The target is an ABC transporter ATP-binding protein from Alphaproteobacteria, possibly a single domain of it: MSAVATEWQLSGVSAGYADRIVLNDISFTLGQGQTMALIGHNGAGKSTLLKLLYGMLPPREGTITCRSRDLQGVPPVERMRYGISYMPEGRGVFPNITVEDNLKLGLAAFKLSQVERNARIERVVEPLPILREFFYRRAGLLSGGQQQMLSLARTLAANPKSLLLDEPSIGLAPKLFQDLLITIKDAQKILQFSIILVEQNVQTALRVADLALVLKAGRILYLGKPASIMDRTKLMELY

We start from this 80-residue minibinder: MPLSFDEFDDFDTAYEKPDFVIEYLKQEGLEEEFKKKELTAQEIALIFAAAIIIAKKRGDYKEESFKKILEELLEEYKNQ

This is the structural model for those sequences.
């Protein structure tokens, strides 16, 4: 049996904003088709790490590769075309246009024929049957959880190999949060992509992850199997 | 309707012509508002494409109407 091919490899990465370093000496490997849970207190550097991987800020030190390509100097638009998609915290849908139109917007950055656009939308709707049921309805008529599923689907329409999710379940009731995670895992099985996931609910994030990375003050506190830190999560609740 | 938009497909326009999008935002005084929201280039393209869809559905292609649609979408997108 072959080892899982690499999706992400960071080696000694430091990064930050003009007057401060936020991330220090970050190193990890994530395999293709795997999910990493990115855990830590607010201000630990989680969102900064996602932005760094998407190319919204450069590393000050170290190297970042994705599927063996060095991402040095690669801007976000080229990372998107390389199969890296980013869903930032607090982004929603456009409520006054249809579910179909919201999905088509996920393809706005690609030069596709109408036939190609329809094919990509069909692929993303296949694992998300609730969106097919409401396909022609205005997105504002969907529940909050259904709107988050639509936002996820719009991000997946680009057919990414790597998906960077910043708190996609924020503000959802517990049942809707569970439904979103089931949807994400079903989509991952069908569409075959890797995930780096930030969630406030650490226990739930650990349940869906293959790898856990705990950040504290911009440094890795733990990197390894989620099962090894399930009890440790209670200790982190003191923050 | 902005003069440059009558040549565009609904879903290709904003991303395929990033210089046009940036110049339009500068011309209409919206560039700083978009920078304050820290939107990615992809998100700016999404907002522009959504504005085109809405303008077409309303049948209203005047520049002042399009600017208002953009402002409304910018607020809606961040406040979901």
């Amino acid at each position: 049996m072959s080892a899982v091919a690499t999706e992400w490899q960071l080696s000694g990465v430091s990064a930050g904003y003009a007057d401060r370093i936020v991330l220090n000496d970050i190193s990890f490997t994530l395999g293709q088709g795997q999910t990493m849970a990115l855990i830590g207190h607010n201000g630990a550097g989680k969102s900064t790490l996602l932005k760094l991987l998407y190319g919204m800020l450069p590393p000050r030190e170290g190297t970042i590769t994705c599927r063996s390509r060095d991402l040095q100097g690669v801007p976000p638009v080229e990372r998107m075309r390389y199969g890296i998609s980013y869903m930032p915290e607090g982004r929603g849908v456009f409520p006054n246009i249809t579910v179909e139109d919201n999905l088509k917007l996920g393809l706005a950055a690609f030069k596709l024929s109408q036939v190609e656009r329809n094919a990509r939308i069909e692929r993303v709707v296949e694992p998300l049957p609730i969106l097919r049921e409401f396909f022609y309805r205005r997105a504002g008529l969907l529940s909050g959880g259904q709107q988050q599923m639509l936002s996820l689907a719009r991000t997946l329409a680009a057919n990414p190999k790597s998906l960077l999710l910043d708190e996609p379940s924020i503000g959802l009731a517990p049942k809707l949060f569970q439904d979103l995670l089931i949807t994400i895992k079903d989509a991952q099985k069908i569409l075959q992509f890797s995930i780096i996931l930030v969630e406030q609910n650490v226990q739930t994030a650990l349940r869906v992850a293959d790898l856990a990375l705990v950040l504290k003050a911009g440094r890795i506190l733990y990197l390894g199997k989620p099962a090894s830190i399930m009890d440790r999560t209670k200790l982190m609740e003191l923050y | 309707m902005p003069l440059s938009f009558d040549e565009f497909d609904d879903f290709d326009t904003a991303y395929e012509k990033p210089d046009f999008v940036i110049e339009y935002l500068k011309q209409e005084g919206l560039e700083e508002e978009f920078k304050k929201k820290e939107l990615t280039a992809q998100e700016i393209a999404l907002i522009f494409a959504a504005a085109i869809i809405i303008a077409k559905k309303r049948g209203d292609y005047k520049e002042e109407s399009f600017k208002k649609i953009l402002e409304e979408l910018l607020e809606e997108y961040k406040n979901q």

The site on the target centres on a loop running from P88 to I97, which includes R91 and F94, and the helix after it, with D101, L105 and A108. Nearby lie K51, Y54, M56, M80, R117 and R154. Every structure and binding effect here is a model's prediction, and experiments might show otherwise. Each round makes its replacements on the incumbent, the best design so far.

## Round 1

With Y15->L/Q80->L, the modelled interaction gets weaker. In the starting binder, Y15 on helix 1 rests against target V77 and A109, while Q80, at the chain's end, has no steady partner. The variant cannot be placed reliably, so we cannot tell which leucine is responsible.

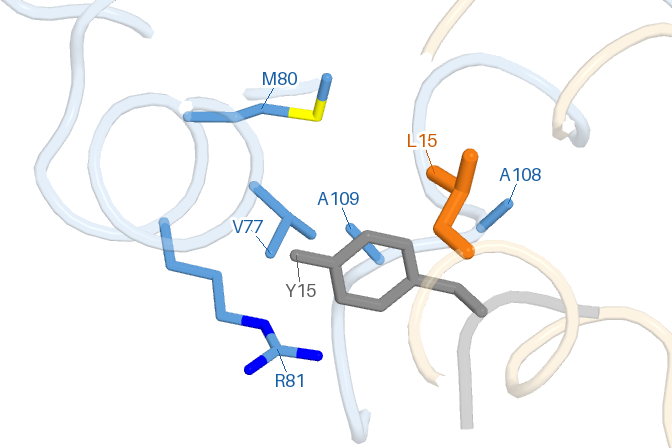
Y15->L near target V77, M80 and A109, with the old side chain gray, the new one orange and target residues blue. In every panel, a dashed line is a polar contact in that particular model; the discussion ignores those that don't recur across predictions.

## Round 2

D12->E/Y15->Q leaves the modelled interaction about the same. Binder E12 only brushes target A108, and Q15 gives up tyrosine's packing for glancing contact with target V77 and R81. Binder D9 also loses its salt bridge to target R117. The contacts do not explain why these losses cost so little.

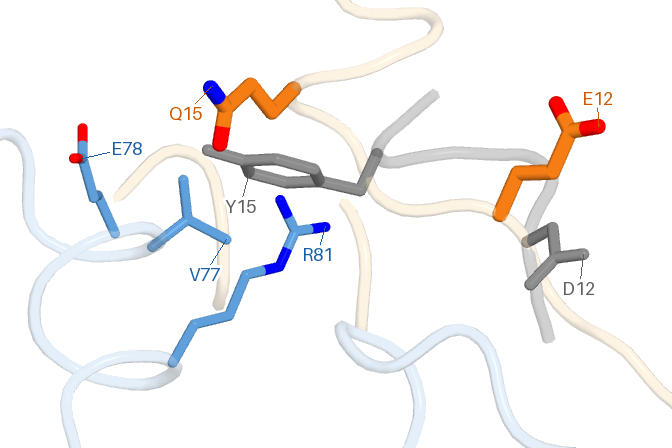
Y15->Q/D12->E near target V77, E78 and R81, with the old binder laid onto the new pose.

## Round 3

F11->V/E16->Q makes no real difference to the modelled interaction. Both helix 1 positions are peripheral in this pose: binder F11 grazes target A108, and the smaller valine has no steady contact. Position 16 shifts its faint touch from target K111 to R81 and A109.

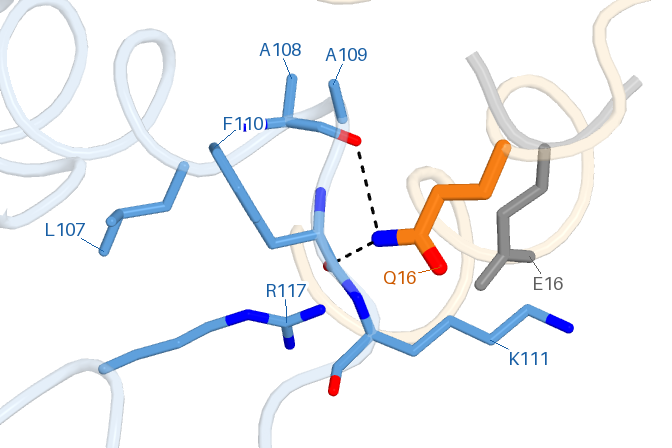
E16->Q beside target A109, F110 and K111.

## Round 4

The modelled interaction weakens with I53->K/K78->N. Binder I53, on helix 4, lies against target D101 and L105, whereas K78 hardly reaches the target's loop. Lysine might seem a good partner for D101, but it also puts charge beside a leucine. That may be the cost, though no dependable pose emerges to check it.

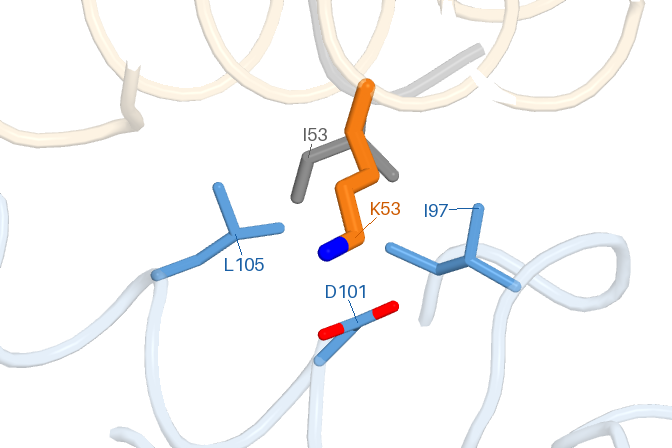
I53->K among target I97, D101 and L105.

## Round 5

D12->E/K37->Y strengthens the modelled interaction and becomes the incumbent. Glutamate reaches one carbon farther than aspartate, and binder E12 now packs against target A108 and takes over the R117 salt bridge from binder D9. Position 37, previously without a partner, gains a backbone hydrogen bond with target R91. Since E12 formed no such bridge in round 2, its role seems to depend on context.

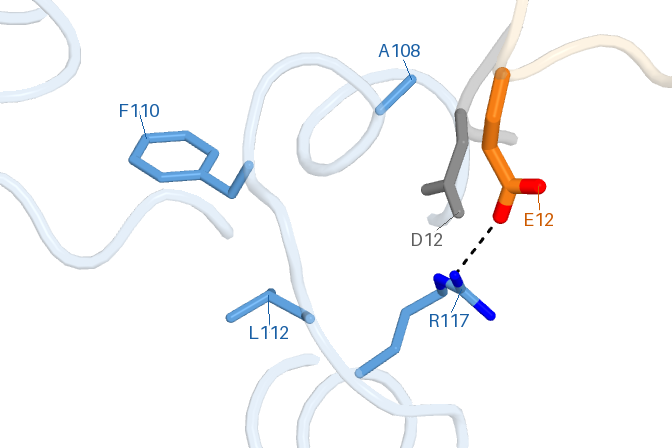
D12->E with target A108, F110 and R117.

## Round 6

I53->R/Q80->T makes the modelled interaction much weaker. In the new incumbent, binder Q80 leans on target R91 and G92, so both replacements disturb working contacts. Arginine again brings charge to the spot beside target L105, and threonine has less reach than glutamine. Either could matter, and the variant's placement is uncertain.

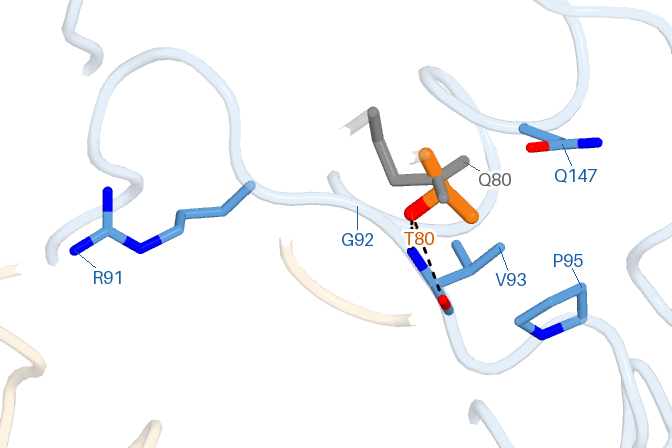
Q80->T near target R91, G92 and P95.

## Round 7

Under Q42->I/I53->R/N79->K, the modelled interaction weakens sharply, with no trustworthy pose. Binder Q42, early in helix 4, sits against target P76, V77 and M80, while N79 has no lasting contact. A positive charge at 53 keeps appearing in weaker designs, although never as the only change.

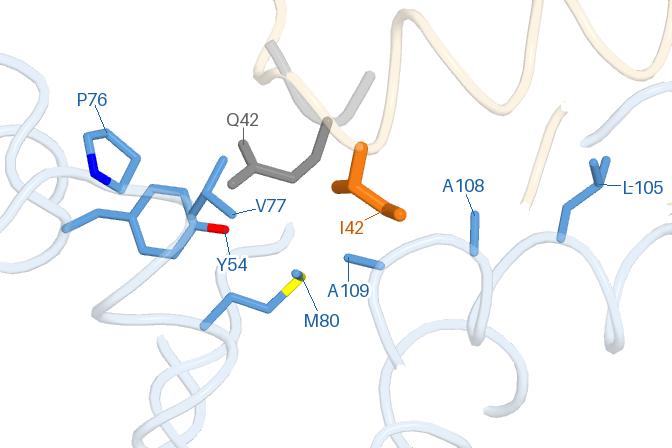
Q42->I facing target Y54, P76, V77 and M80.

## Round 8

Q42->I/A49->P also gives a far weaker modelled interaction and no settled pose. Binder A49 only skims target L105, but it lies within helix 4, where proline would break the backbone hydrogen bonding. Distortion of that helix is a plausible cause, though isoleucine at 42, shared with round 7, may contribute.

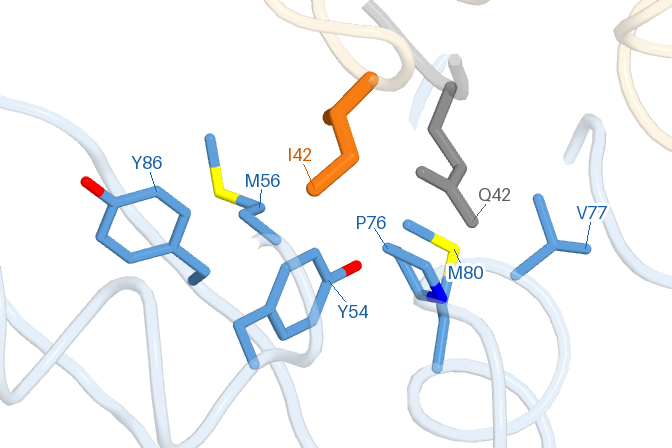
Q42->I with target Y54, M56, V77 and M80.

## Round 9

With F11->L/A50->D, the modelled interaction gets much weaker. Binder F11 now covers target K104, L105 and A108, and A50 nestles against target F94 and L105. Leucine shrinks the first contact, and aspartate would bury a charge in the second. Burial is typically costly, but the model offers no reliable arrangement to confirm this.

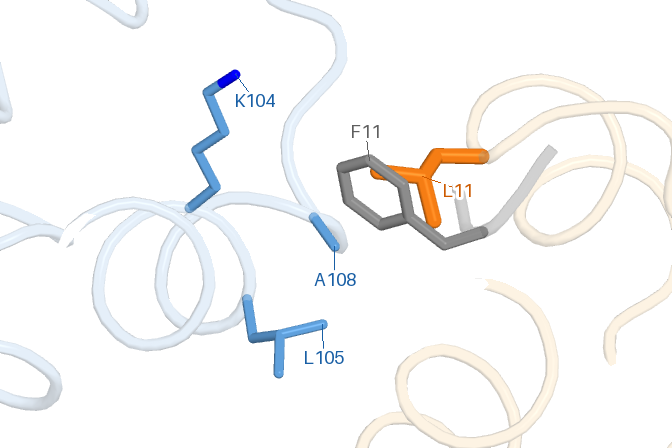
F11->L near target K104, L105 and A108, with the variant laid onto the earlier design's pose.

## Round 10

The modelled interaction holds steady under E12->L/I53->F. Binder L12 trades the salt bridge with target R117 for packing on A109, F110 and K111. Binder F53 keeps target D101 and meets I97 in place of L105. Position 53 thus appears to tolerate another hydrophobic side chain, but the incumbent stays.

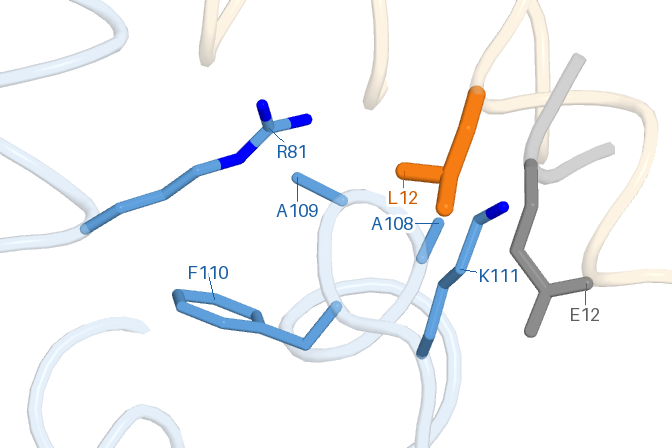
E12->L near target A109, F110 and K111, with the old binder laid onto the new pose.

## Round 11

Y15->V/Q42->Y leaves the modelled interaction essentially level. Valine at binder position 15 still meets target A108 and A109, so those contacts do not require a ring. Binder Y42 keeps only M80 of glutamine's three target partners, and small gains and losses elsewhere may balance out.

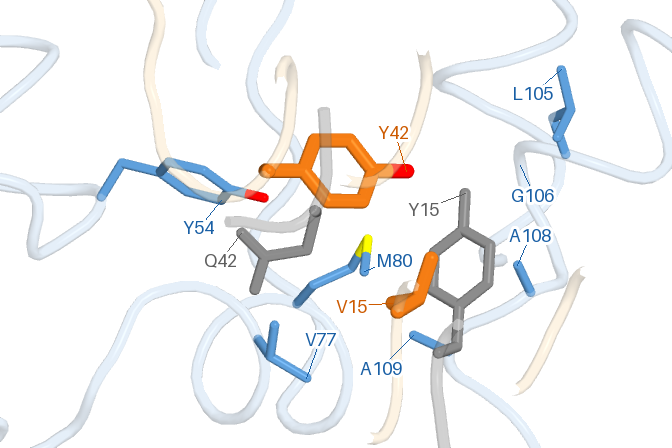
Q42->Y/Y15->V with target V77, M80, A108 and A109.

## Round 12

A50->L/L73->G weakens the modelled interaction greatly, leaving the binder's position unresolved. Both original residues touch target F94, from binder helices 4 and 5. Leucine may be too bulky for the space alanine fills, while glycine removes a side chain and can loosen a helix.

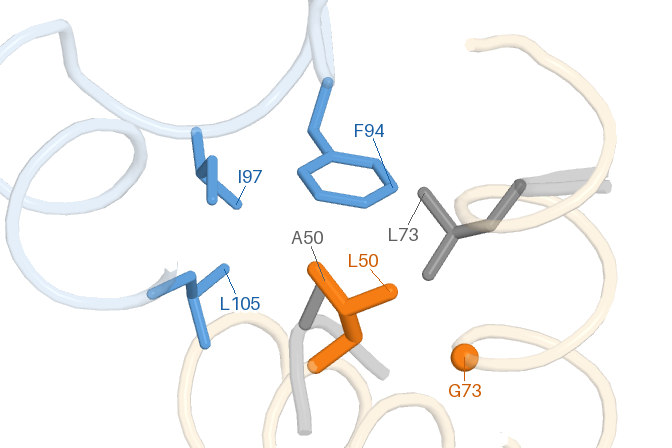
A50->L/L73->G around target F94, I97 and L105.

## Round 13

Following A50->F/Y77->Q, the modelled interaction is far weaker, again without a credible pose. Binder Y77 spreads its ring over target R91, G92 and F94, a surface glutamine would cover less well. Position 50 has now taken charged, aliphatic and aromatic replacements, all larger than alanine. That suggests a tight fit, although each came with another change.

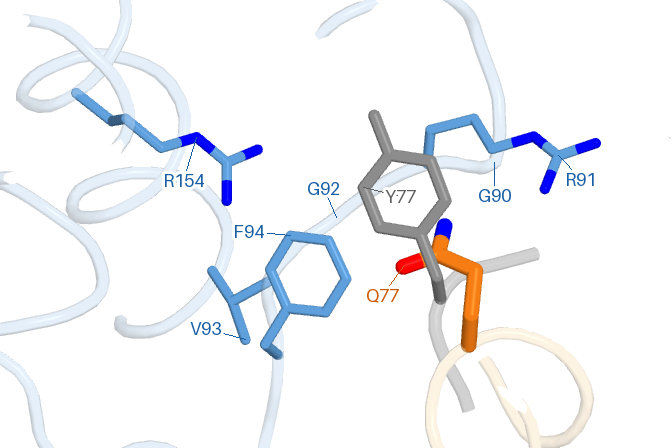
Y77->Q beside target R91, G92 and F94.

## Round 14

Y37->H/E38->I yields a weaker modelled interaction. Binder H37 merely grazes target R91, where Y37 had a backbone hydrogen bond. In the adjoining binder loop, I38 drops glutamate's faint contact with target K51 and removes a negative charge near it. Binder E12 also loses its bridge to target R117, so lost polar pairing is a likely explanation.

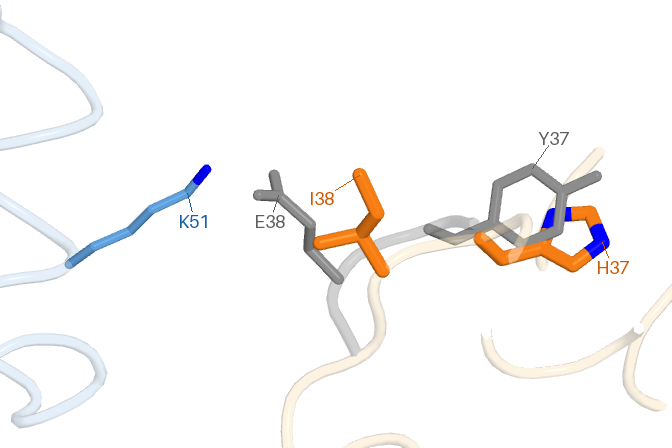
E38->I/Y37->H near target K51.

## Round 15

The modelled interaction gets stronger with Y15->F/L46->E, our new incumbent. Binder F15 keeps tyrosine's contacts with target A108 and A109 without the hydroxyl. Binder L46 lay against target F94, L105 and R154; E46 still touches F94 and forms salt bridges with R91 and R154, as binder E43 lets go of R91. Matching those arginines probably helps, though the two replacements are not separated.

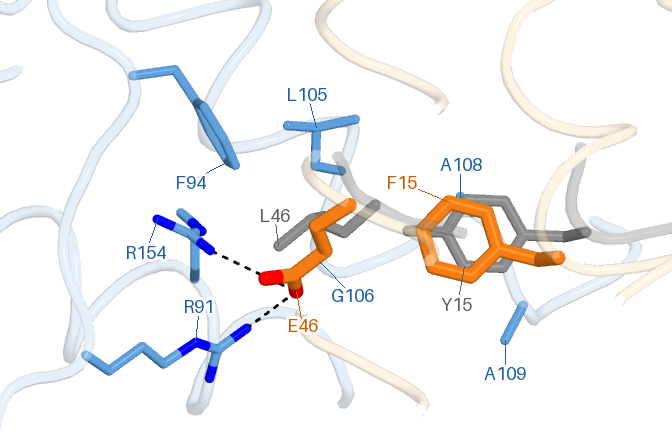
Y15->F/L46->E with target R91, F94, A108, A109 and R154.

## Round 16

T40->S/Q42->N/L73->A makes the modelled interaction stronger still, and all three carry forward. Binder S40 keeps target M56 but releases Y86 and P88. Binder N42 hydrogen-bonds to target Y54, and A73 packs against target F94, which leucine had come to barely reach. Binder E38 gains a salt bridge to target K51 and a hydrogen bond to Y17, while E46 loses R91 and F94. Smaller side chains may let the binder settle differently.

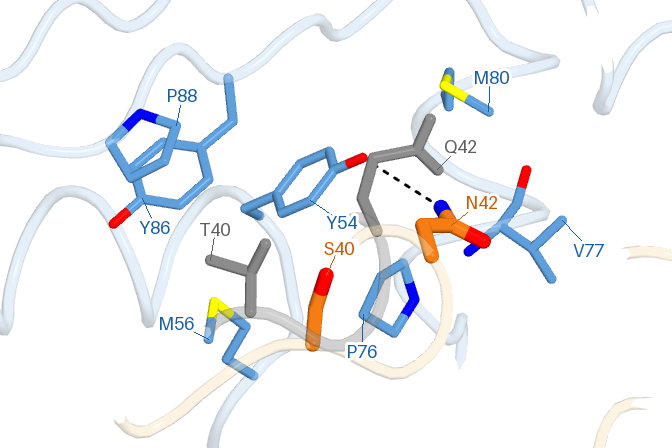
Q42->N/T40->S near target Y54, M56, V77 and P88.

## Round 17

F20->Q/A49->G strengthens the modelled interaction and takes over as incumbent. Binder position 20 has no steady target contact before or after, and G49, like alanine, only skims target L105, so direct contacts do not explain the gain. Elsewhere, binder F15 reaches target L105, E46 regains F94, and N42 exchanges Y54 and V77 for M80, suggesting a small repositioning.

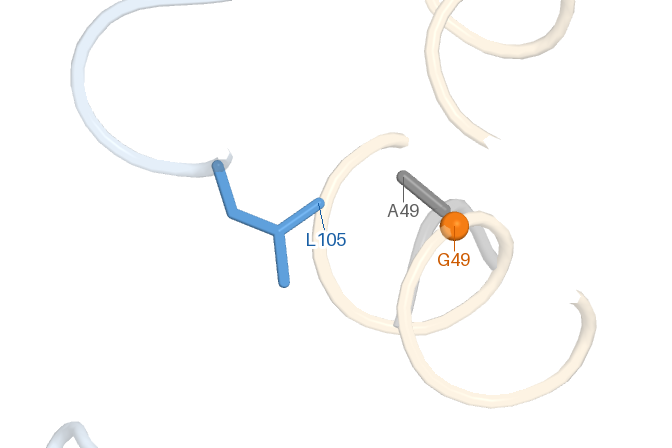
A49->G beside target L105.

## What this target wants

The best design overall comes from round 17, with a confidently predicted interface and a far stronger modelled interaction than at the start: MPLSFDEFDDFETAFEKPDQVIEYLKQEGLEEEFKKYELSANEIAEIFGAAIIIAKKRGDYKEESFKKILEEALEEYKNQ

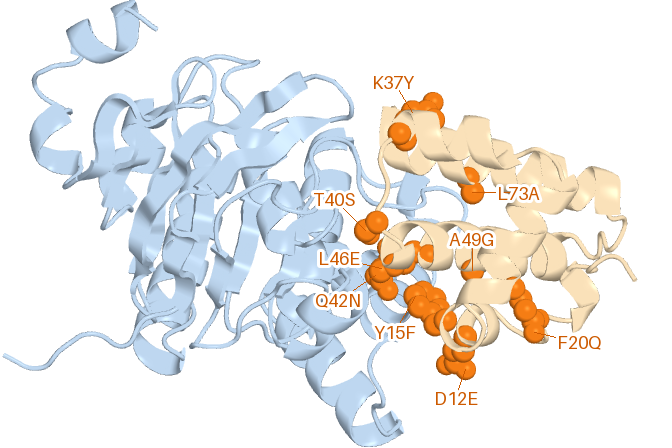
The final complex, with the target pale blue, the binder pale orange and side chains that differ from the start as orange spheres.

The predictions favor a hydrophobic centre around target F94, I97 and L105. Binder I47, A50 and Y77 surround F94, I53 and I54 meet I97, and F11 and F15 cover L105 and A108. Keep position 50 small, 53 hydrophobic and 77 aromatic.

Around that centre, they favor glutamates facing the target's positive charges: binder E12 with R117, E38 with K51 and E46 with R154. Binder E76 adds a hydrogen bond to target N96, and the compact, polar S40 and N42 fit against target M56 and M80.

They disfavor bulk or charge at binder position 50, positive charge at 53, proline within helix 4 and possibly isoleucine at 42. Because replacements always came in groups, these preferences are inferences from combinations.